# Nanobody recognition of a Peptoniphilus antibiotic biosynthesis monooxygenase

The target, antibiotic biosynthesis monooxygenase from Peptoniphilus: MKFFTRKILTKENYNKALELLKELRDKSRLEQGCIYYDLYSDVDSPYTIIINEEWENLEFQQKHTQSEHFKRIVPLVAELVKEKSPLIRFDELKEIK

The starting nanobody, numbered sequentially along its chain: QVQLQESGGGLVQAGGSLRLSCAASGRTERIYTMGWFRQAPGKEREFVAAINWKDGSTNYADSVKGRFTISRDNAKNTVYLQMNSLKPEDTAVYYCAAMVLRGLGDYDPYWGQGTQVTVSS

Predicted complex (target, then binder):
Amino acid sequence: MKFFTRKILTKENYNKALELLKELRDKSRLEQGCIYYDLYSDVDSPYTIIINEEWENLEFQQKHTQSEHFKRIVPLVAELVKEKSPLIRFDELKEIK
Amino acid sequence: QVQLQESGGGLVQAGGSLRLSCAASGRTERIYTMGWFRQAPGKEREFVAAINWKDGSTNYADSVKGRFTISRDNAKNTVYLQMNSLKPEDTAVYYCAAMVLRGLGDYDPYWGQGTQVTVSS
Repeated sequence: MKFFTRKILTKENYNKALELLKELRDKSRLEQGCIYYDLYSDVDSPYTIIINEEWENLEFQQKHTQSEHFKRIVPLVAELVKEKSPLIRFDELKEIK
Repeated sequence: QVQLQESGGGLVQAGGSLRLSCAASGRTERIYTMGWFRQAPGKEREFVAAINWKDGSTNYADSVKGRFTISRDNAKNTVYLQMNSLKPEDTAVYYCAAMVLRGLGDYDPYWGQGTQVTVSS
């Protein structure tokens, strides 16, 4: 299960949000069923942090949303964002024969 | 659209207790998590406690563990924060927060107006 979202921030809030998201990343990577949890910059949108995550299945992703670090950090990041972006689920690219 | 109304704040002496309440109204059927955050003057908003609406699991900031208890009444869409052994450092505006599911692991945050808690020495 692969997921993508963007955290669109102001210049003032960027470093605070990045600090929080680094902690969220580091703790999420330790959860059972986390395949990866990665942060990226967006070259076309300054002060935007991209979260790219993969979980073994939906049950593990749901457990992630119940974790201490999710419950604590995600609302704090939400206070800092300029606008909301959806969590997008996507599938792996597969070769067509 | 969720509206949150906090109550129960006030002035209390160090070592005393207060109980905060937060009632949710509006489109509450998809509430996923409710919790409390606080902000002291000149400081950033910080996490205090949260409760998961489905399984009742709780989480606390280290600074309040053993002193504060979060609980809920799902029938009333209300969460409570029992604050015992209060310290001057607990002085802050306390904000109720609700996380409402939009879909697959995604959510919208809603915030109350806040209620002042002042702990005098």

All structures and binding outcomes here were computed rather than measured.

## Round 1. N52→D + G105→F

The binder with N52→D + G105→F was predicted to bind more avidly than the starting design, and became the running best. In CDR3, G105 had only grazed the target. Phenylalanine packed against target M1, F3, L58 and R89, taking over the R89 contact from binder L104. CDR2 position 52 remained marginal to target Q66 and K71. Filling a largely hydrophobic patch was the likelier benefit, although neither substitution was tested alone.

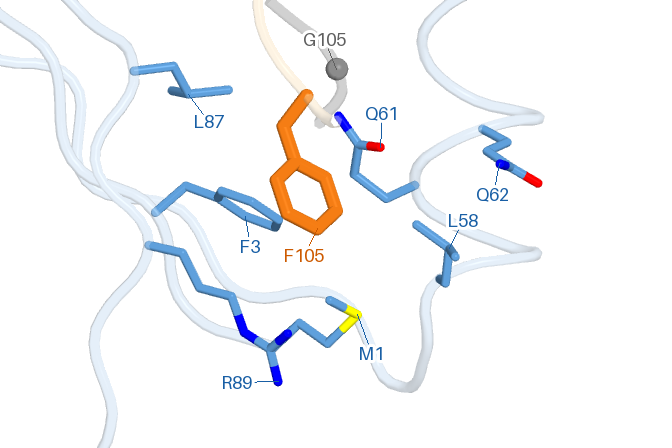
G105→F near target M1, F3, L58 and R89, with the old side chain gray, the new one orange and target residues blue. Dashes in these pictures mark polar contacts in a single prediction; the description keeps to bonds found in a majority of the models.

## Round 2. T33→D + D52→I

With T33→D + D52→I in place, predicted binding fell sharply. T33 in CDR1 had packed against target K71, with D52 nearby. The variant could not be placed reliably, so the effects of moving the negative charge and adding a hydrophobic branch remained unresolved.

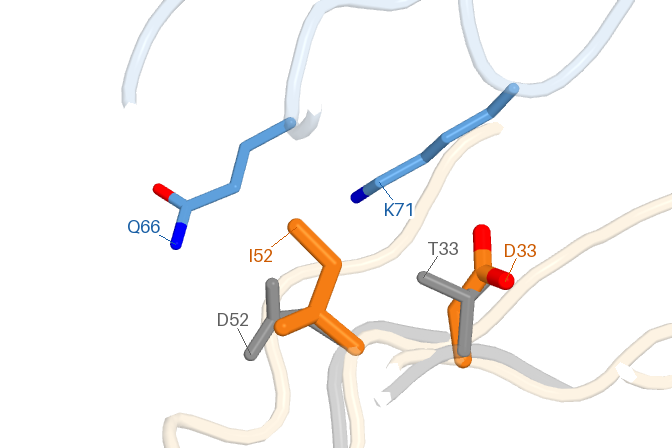
T33→D + D52→I laid onto the earlier pose, beside target Q66 and K71.

## Round 3. D106→W + D108→E

D106→W + D108→E left the running best as by far the better predicted binder. In CDR3, D106 had rested against target P86 and L87 and hydrogen-bonded to the L87 backbone, while D108 formed a salt bridge with target K84. No dependable pose emerged. Larger side chains may have fitted this target loop poorly.

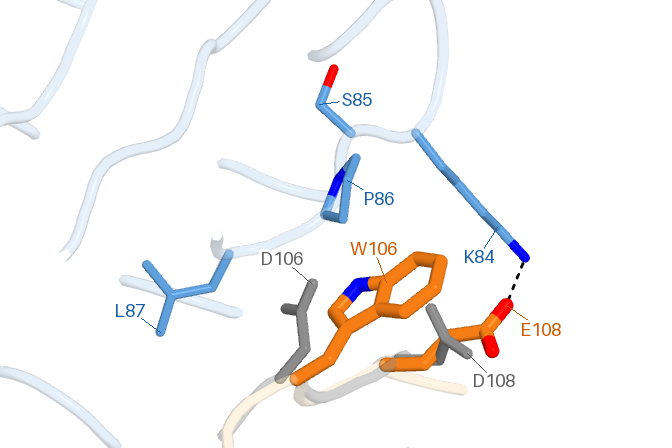
D106→W + D108→E beside target K84, P86 and L87.

## Round 4. D52→G + D106→P

The binder with D52→G + D106→P was expected to bind far less avidly than the running best. Its pose was uncertain. Glycine removed a marginal side chain, whereas proline, which lacks both a carboxylate and a backbone NH, could have disrupted the hydrogen bond to target L87.

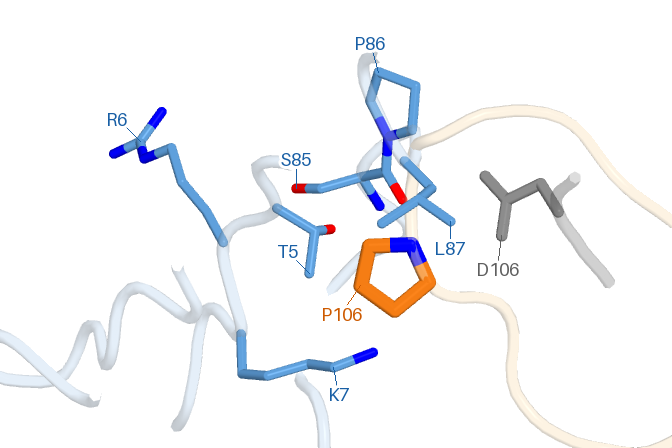
D106→P laid onto the earlier pose, near target P86 and L87.

## Round 5. D52→E + D106→E

With D52→E + D106→E, computed binding dropped steeply. Yet the longer E52 packed against target Q66 and formed a salt bridge with K71, and E106 preserved the contacts with target P86 and L87. These contacts did not explain the loss.

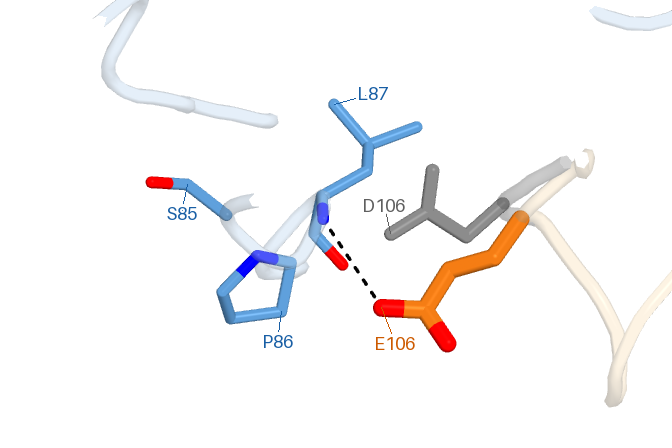
D106→E beside target S85, P86 and L87.

## Round 6. D106→L + Y107→T

Against D106→L + Y107→T, the running best remained the better predicted binder. L106 left the target's L87 loop for T65 and F70, giving up the backbone hydrogen bond. In CDR3, Y107 had packed against target F70 and V74, but the smaller threonine made no stable contact. Binder F105 also shifted from target M1 and L58 toward L87, and binder Y32 gained contact with target Q66. The rearrangement apparently did not repay the losses.

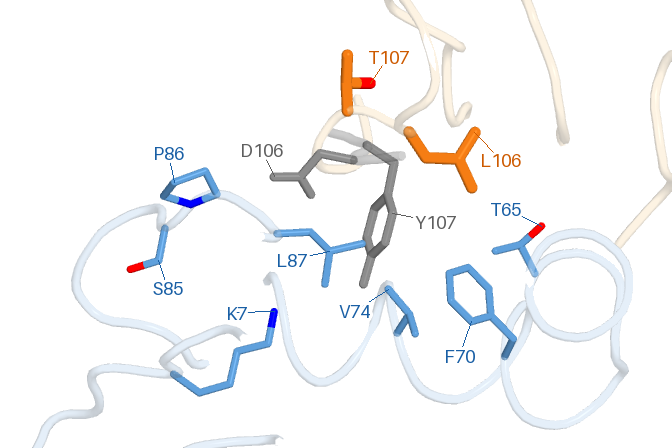
D106→L + Y107→T among target T65, F70, V74 and L87.

## Round 7. A50→G + D108→S

The binder with A50→G + D108→S was predicted to bind much less avidly than the running best. No reliable complex was obtained. Glycine removed the CDR2 methyl group that had touched target K71, and serine removed the charge paired with target K84. Either could have mattered.

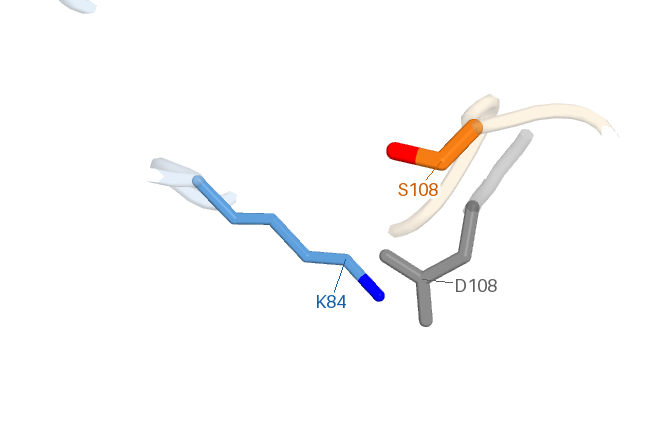
D108→S beside target K84.

## Round 8. F105→I + D108→W

With F105→I + D108→W in place, modelled binding fell heavily. The variant had no convincing pose. Isoleucine kept hydrophobicity but lacked the broad ring that had met target F3 and its neighbors, and tryptophan could not form a salt bridge with target K84.

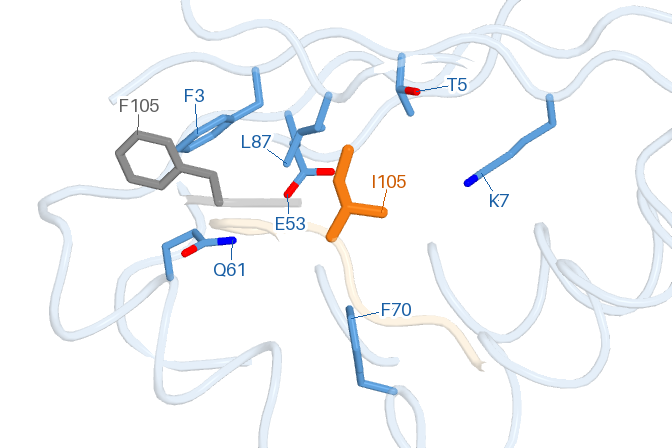
F105→I laid onto the earlier pose, near target F3, Q61 and L87.

## Round 9. F105→Y + D108→G

F105→Y + D108→G left the running best far ahead in predicted binding. The pose was again unresolved. Tyrosine retained the ring, but glycine eliminated the partner of target K84. Every D108 replacement had accompanied a large loss, suggesting a need for aspartate, though each came with another substitution.

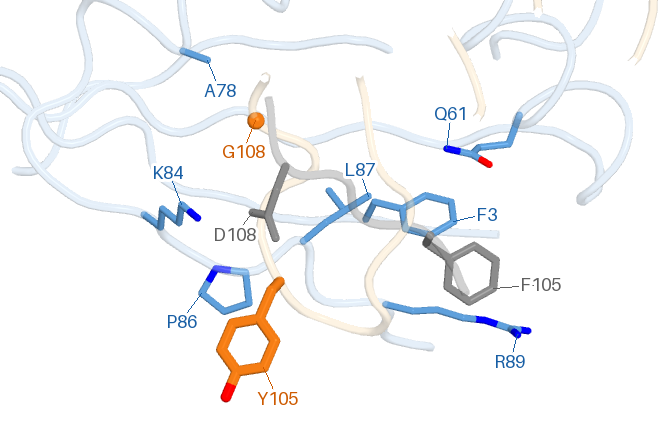
F105→Y + D108→G laid onto the earlier pose, near target F3, K84 and R89.

## Round 10. Y32→R + P109→V

The binder with Y32→R + P109→V was predicted to bind far more avidly than the running best, and replaced it. In CDR1, Y32 had packed against target T65, whereas arginine only brushed Q66. In CDR3, P109 had touched target A78, and valine reached P75 as well. Binder M99 gained packing with target F70 and V74, and the F105 backbone hydrogen-bonded to target Q61. CDR3 may have settled better against the helices once freed from proline, but the pair's contributions were not separated.

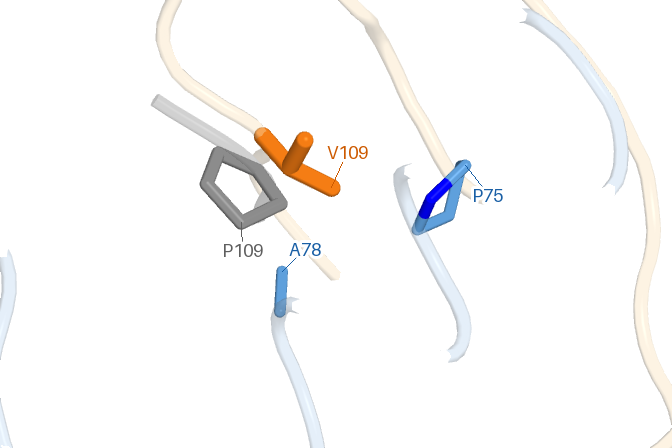
P109→V beside target P75 and A78.

## Round 11. F105→V + D106→V

With F105→V + D106→V, expected binding declined sharply. No trustworthy pose was found. F105 had by then packed against target F3, L87 and R89, with D106 hydrogen-bonded to L87. The small, nonpolar valines probably could not reproduce this combination of reach and polarity.

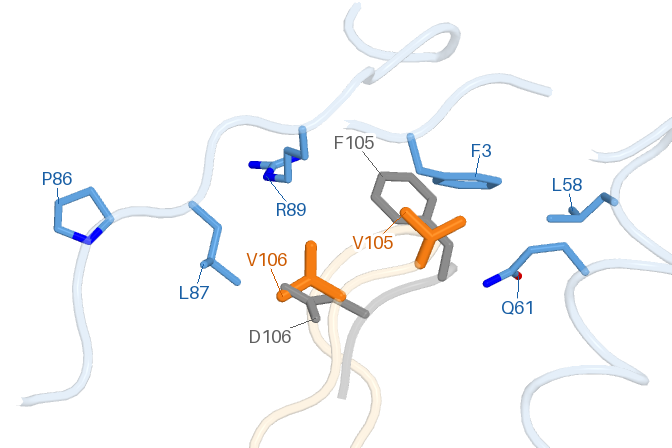
F105→V + D106→V near target F3, P86, L87 and R89.

## Round 12. D52→E + Y107→R

D52→E + Y107→R left the running best a much better predicted binder. The variant's placement was uncertain. Beyond lengthening the marginal acid at 52, it exchanged the ring on target F70 for a charged side chain, plausibly a poor partner for that hydrophobic surface.

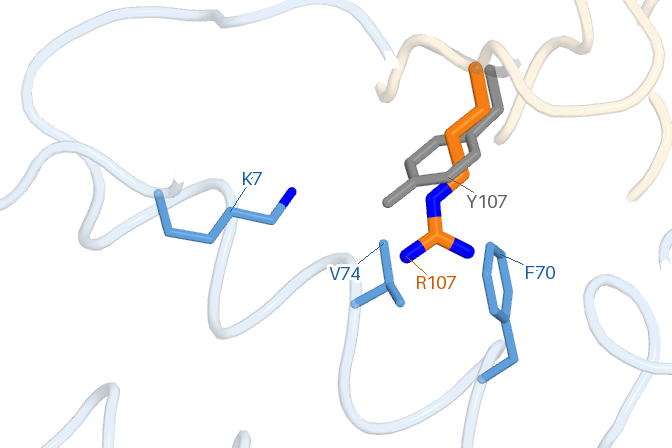
Y107→R laid onto the earlier pose, near target K7, F70 and V74.

## Round 13. T33→D + D52→N

The binder with T33→D + D52→N was expected to bind about as avidly as the running best, and was not carried forward. D33 gave up threonine's hydrogen bond to target Q66 but added a salt bridge to its packing with K71, which N52 scarcely reached. Binder R32 gained contacts with target T65 and Q66, while binder A50 lost K71. Gains and losses seemingly balanced. Aspartate at 33 was thus tolerable here, hinting that I52 or the particular pairing had hurt in round 2.

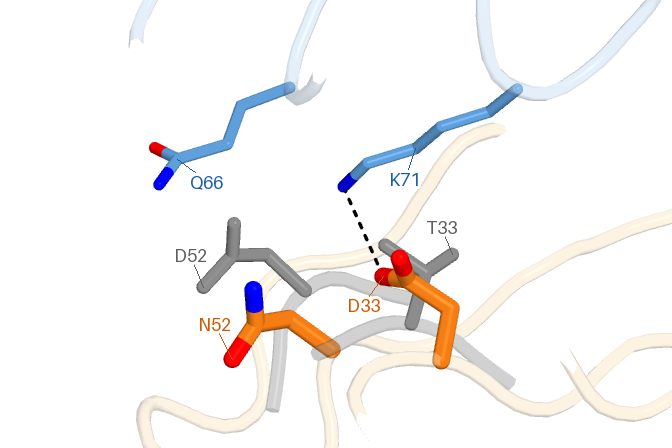
T33→D + D52→N beside target Q66 and K71.

## Round 14. D52→N + D106→S

With D52→N + D106→S in place, predicted binding fell steeply. No credible pose remained. Since N52 had just been tolerated, albeit alongside D33, suspicion fell on serine, which may have been too short to keep the contacts of D106 with target L87.

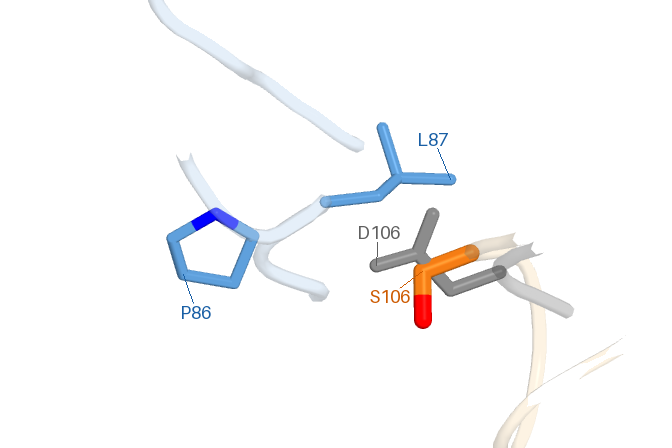
D106→S laid onto the earlier pose, beside target P86 and L87.

## Round 15. R32→Q + M99→I

R32→Q + M99→I outperformed the running best in predicted binding and took its place. Whereas arginine had hardly engaged the target, the neutral amide of Q32 hydrogen-bonded to target T65, including its backbone. In CDR3, I99 kept methionine's packing against target F70 and P75 but lost V74. The hydrogen bonds offered the clearer explanation, although the less flexible isoleucine may also have helped.

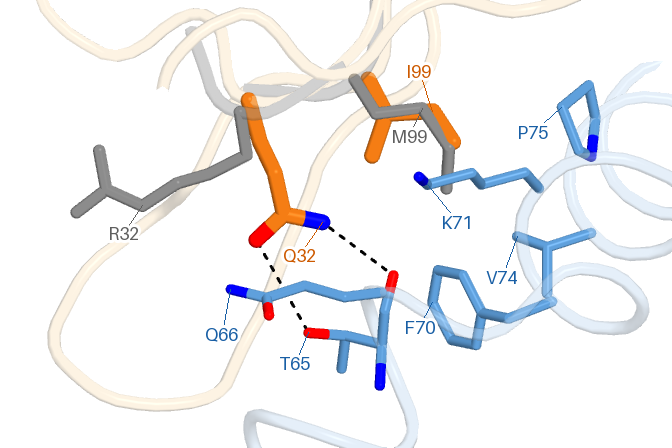
R32→Q + M99→I near target T65, Q66, F70, V74 and P75.

## Round 16. L104→R + Y107→E

The binder with L104→R + Y107→E was predicted to bind less avidly than the running best. The L104 backbone in CDR3 had hydrogen-bonded to target Q62, but R104 held no lasting contact. E107 still touched target F70 but lost V74. Both charged replacements appeared to loosen the loop's hold on the helices.

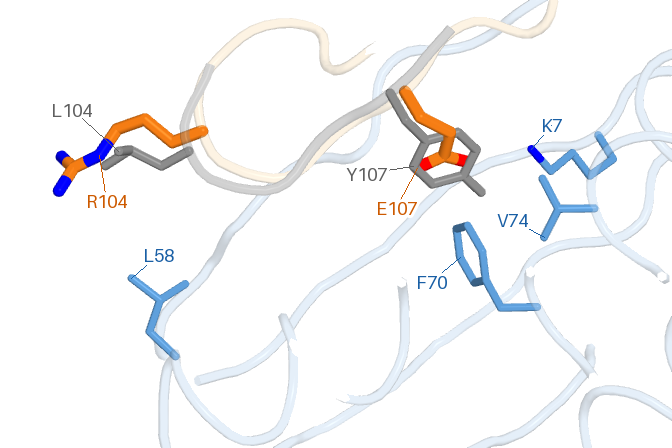
L104→R + Y107→E near target L58, F70 and V74.

## Round 17. D52→E + D106→E

With D52→E + D106→E on this later background, computed binding fell again. D52 now formed a salt bridge with target K71, which glutamate kept while adding packing against Q66 and K71. Binder Q32 and N59 also gained contacts. However, E106 lost the hydrogen bond to target L87 and barely reached it. That loss may have contributed, but could not account for round 5, where the bond survived.

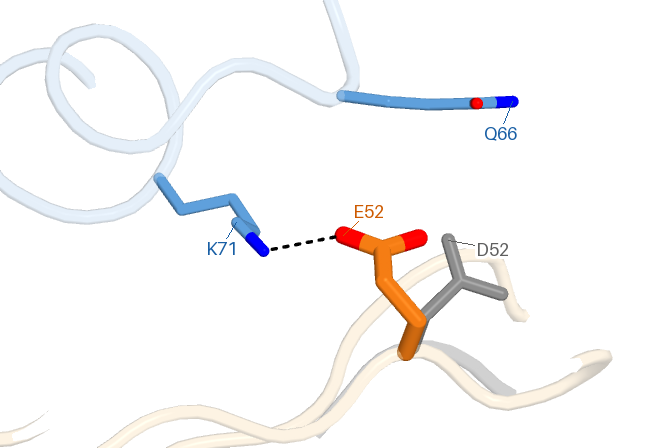
D52→E beside target Q66 and K71.

## What the predictions favor

The best design overall came from round 15 and carried Y32→Q + N52→D + M99→I + G105→F + P109→V. It had a confidently modelled interface and was predicted to bind far better than the starting nanobody.

Its sequence: QVQLQESGGGLVQAGGSLRLSCAASGRTERIQTMGWFRQAPGKEREFVAAIDWKDGSTNYADSVKGRFTISRDNAKNTVYLQMNSLKPEDTAVYYCAAIVLRGLFDYDVYWGQGTQVTVSS

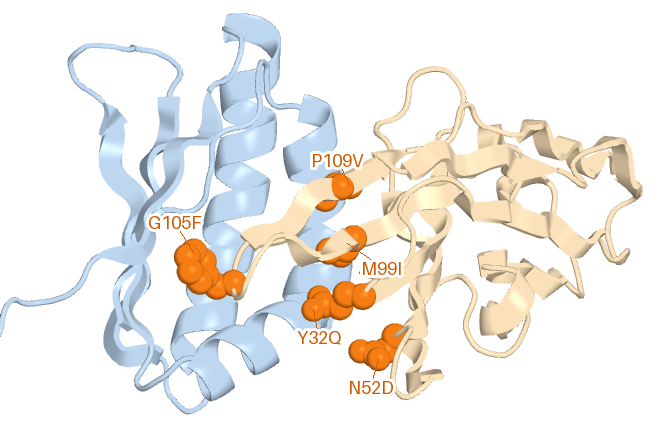
The final complex, with the target pale blue, the binder pale orange and side chains that differ from the start as orange spheres.

The predictions favored hydrophobic side chains in CDR3: F105 against target F3, L87 and R89, and I99, Y107 and V109 across target F70, V74, P75 and A78. Unchanged framework residues F37, R45 and W111 extended this packing over target P75, L76 and E79.

Around that core, they favored a neutral amide at binder position 32 for target T65, and short acids at 52, 106 and 108 for target K71, the L87 backbone and K84, respectively. Positions 33 and 52 tolerated a shift of the negative charge between them.

The changes to avoid were replacing D106 or D108, even with glutamate, shrinking F105, and exchanging Y107 for a small or charged residue. Because substitutions were always paired, these preferences remained inferences, and an added salt bridge did not guarantee better predicted binding.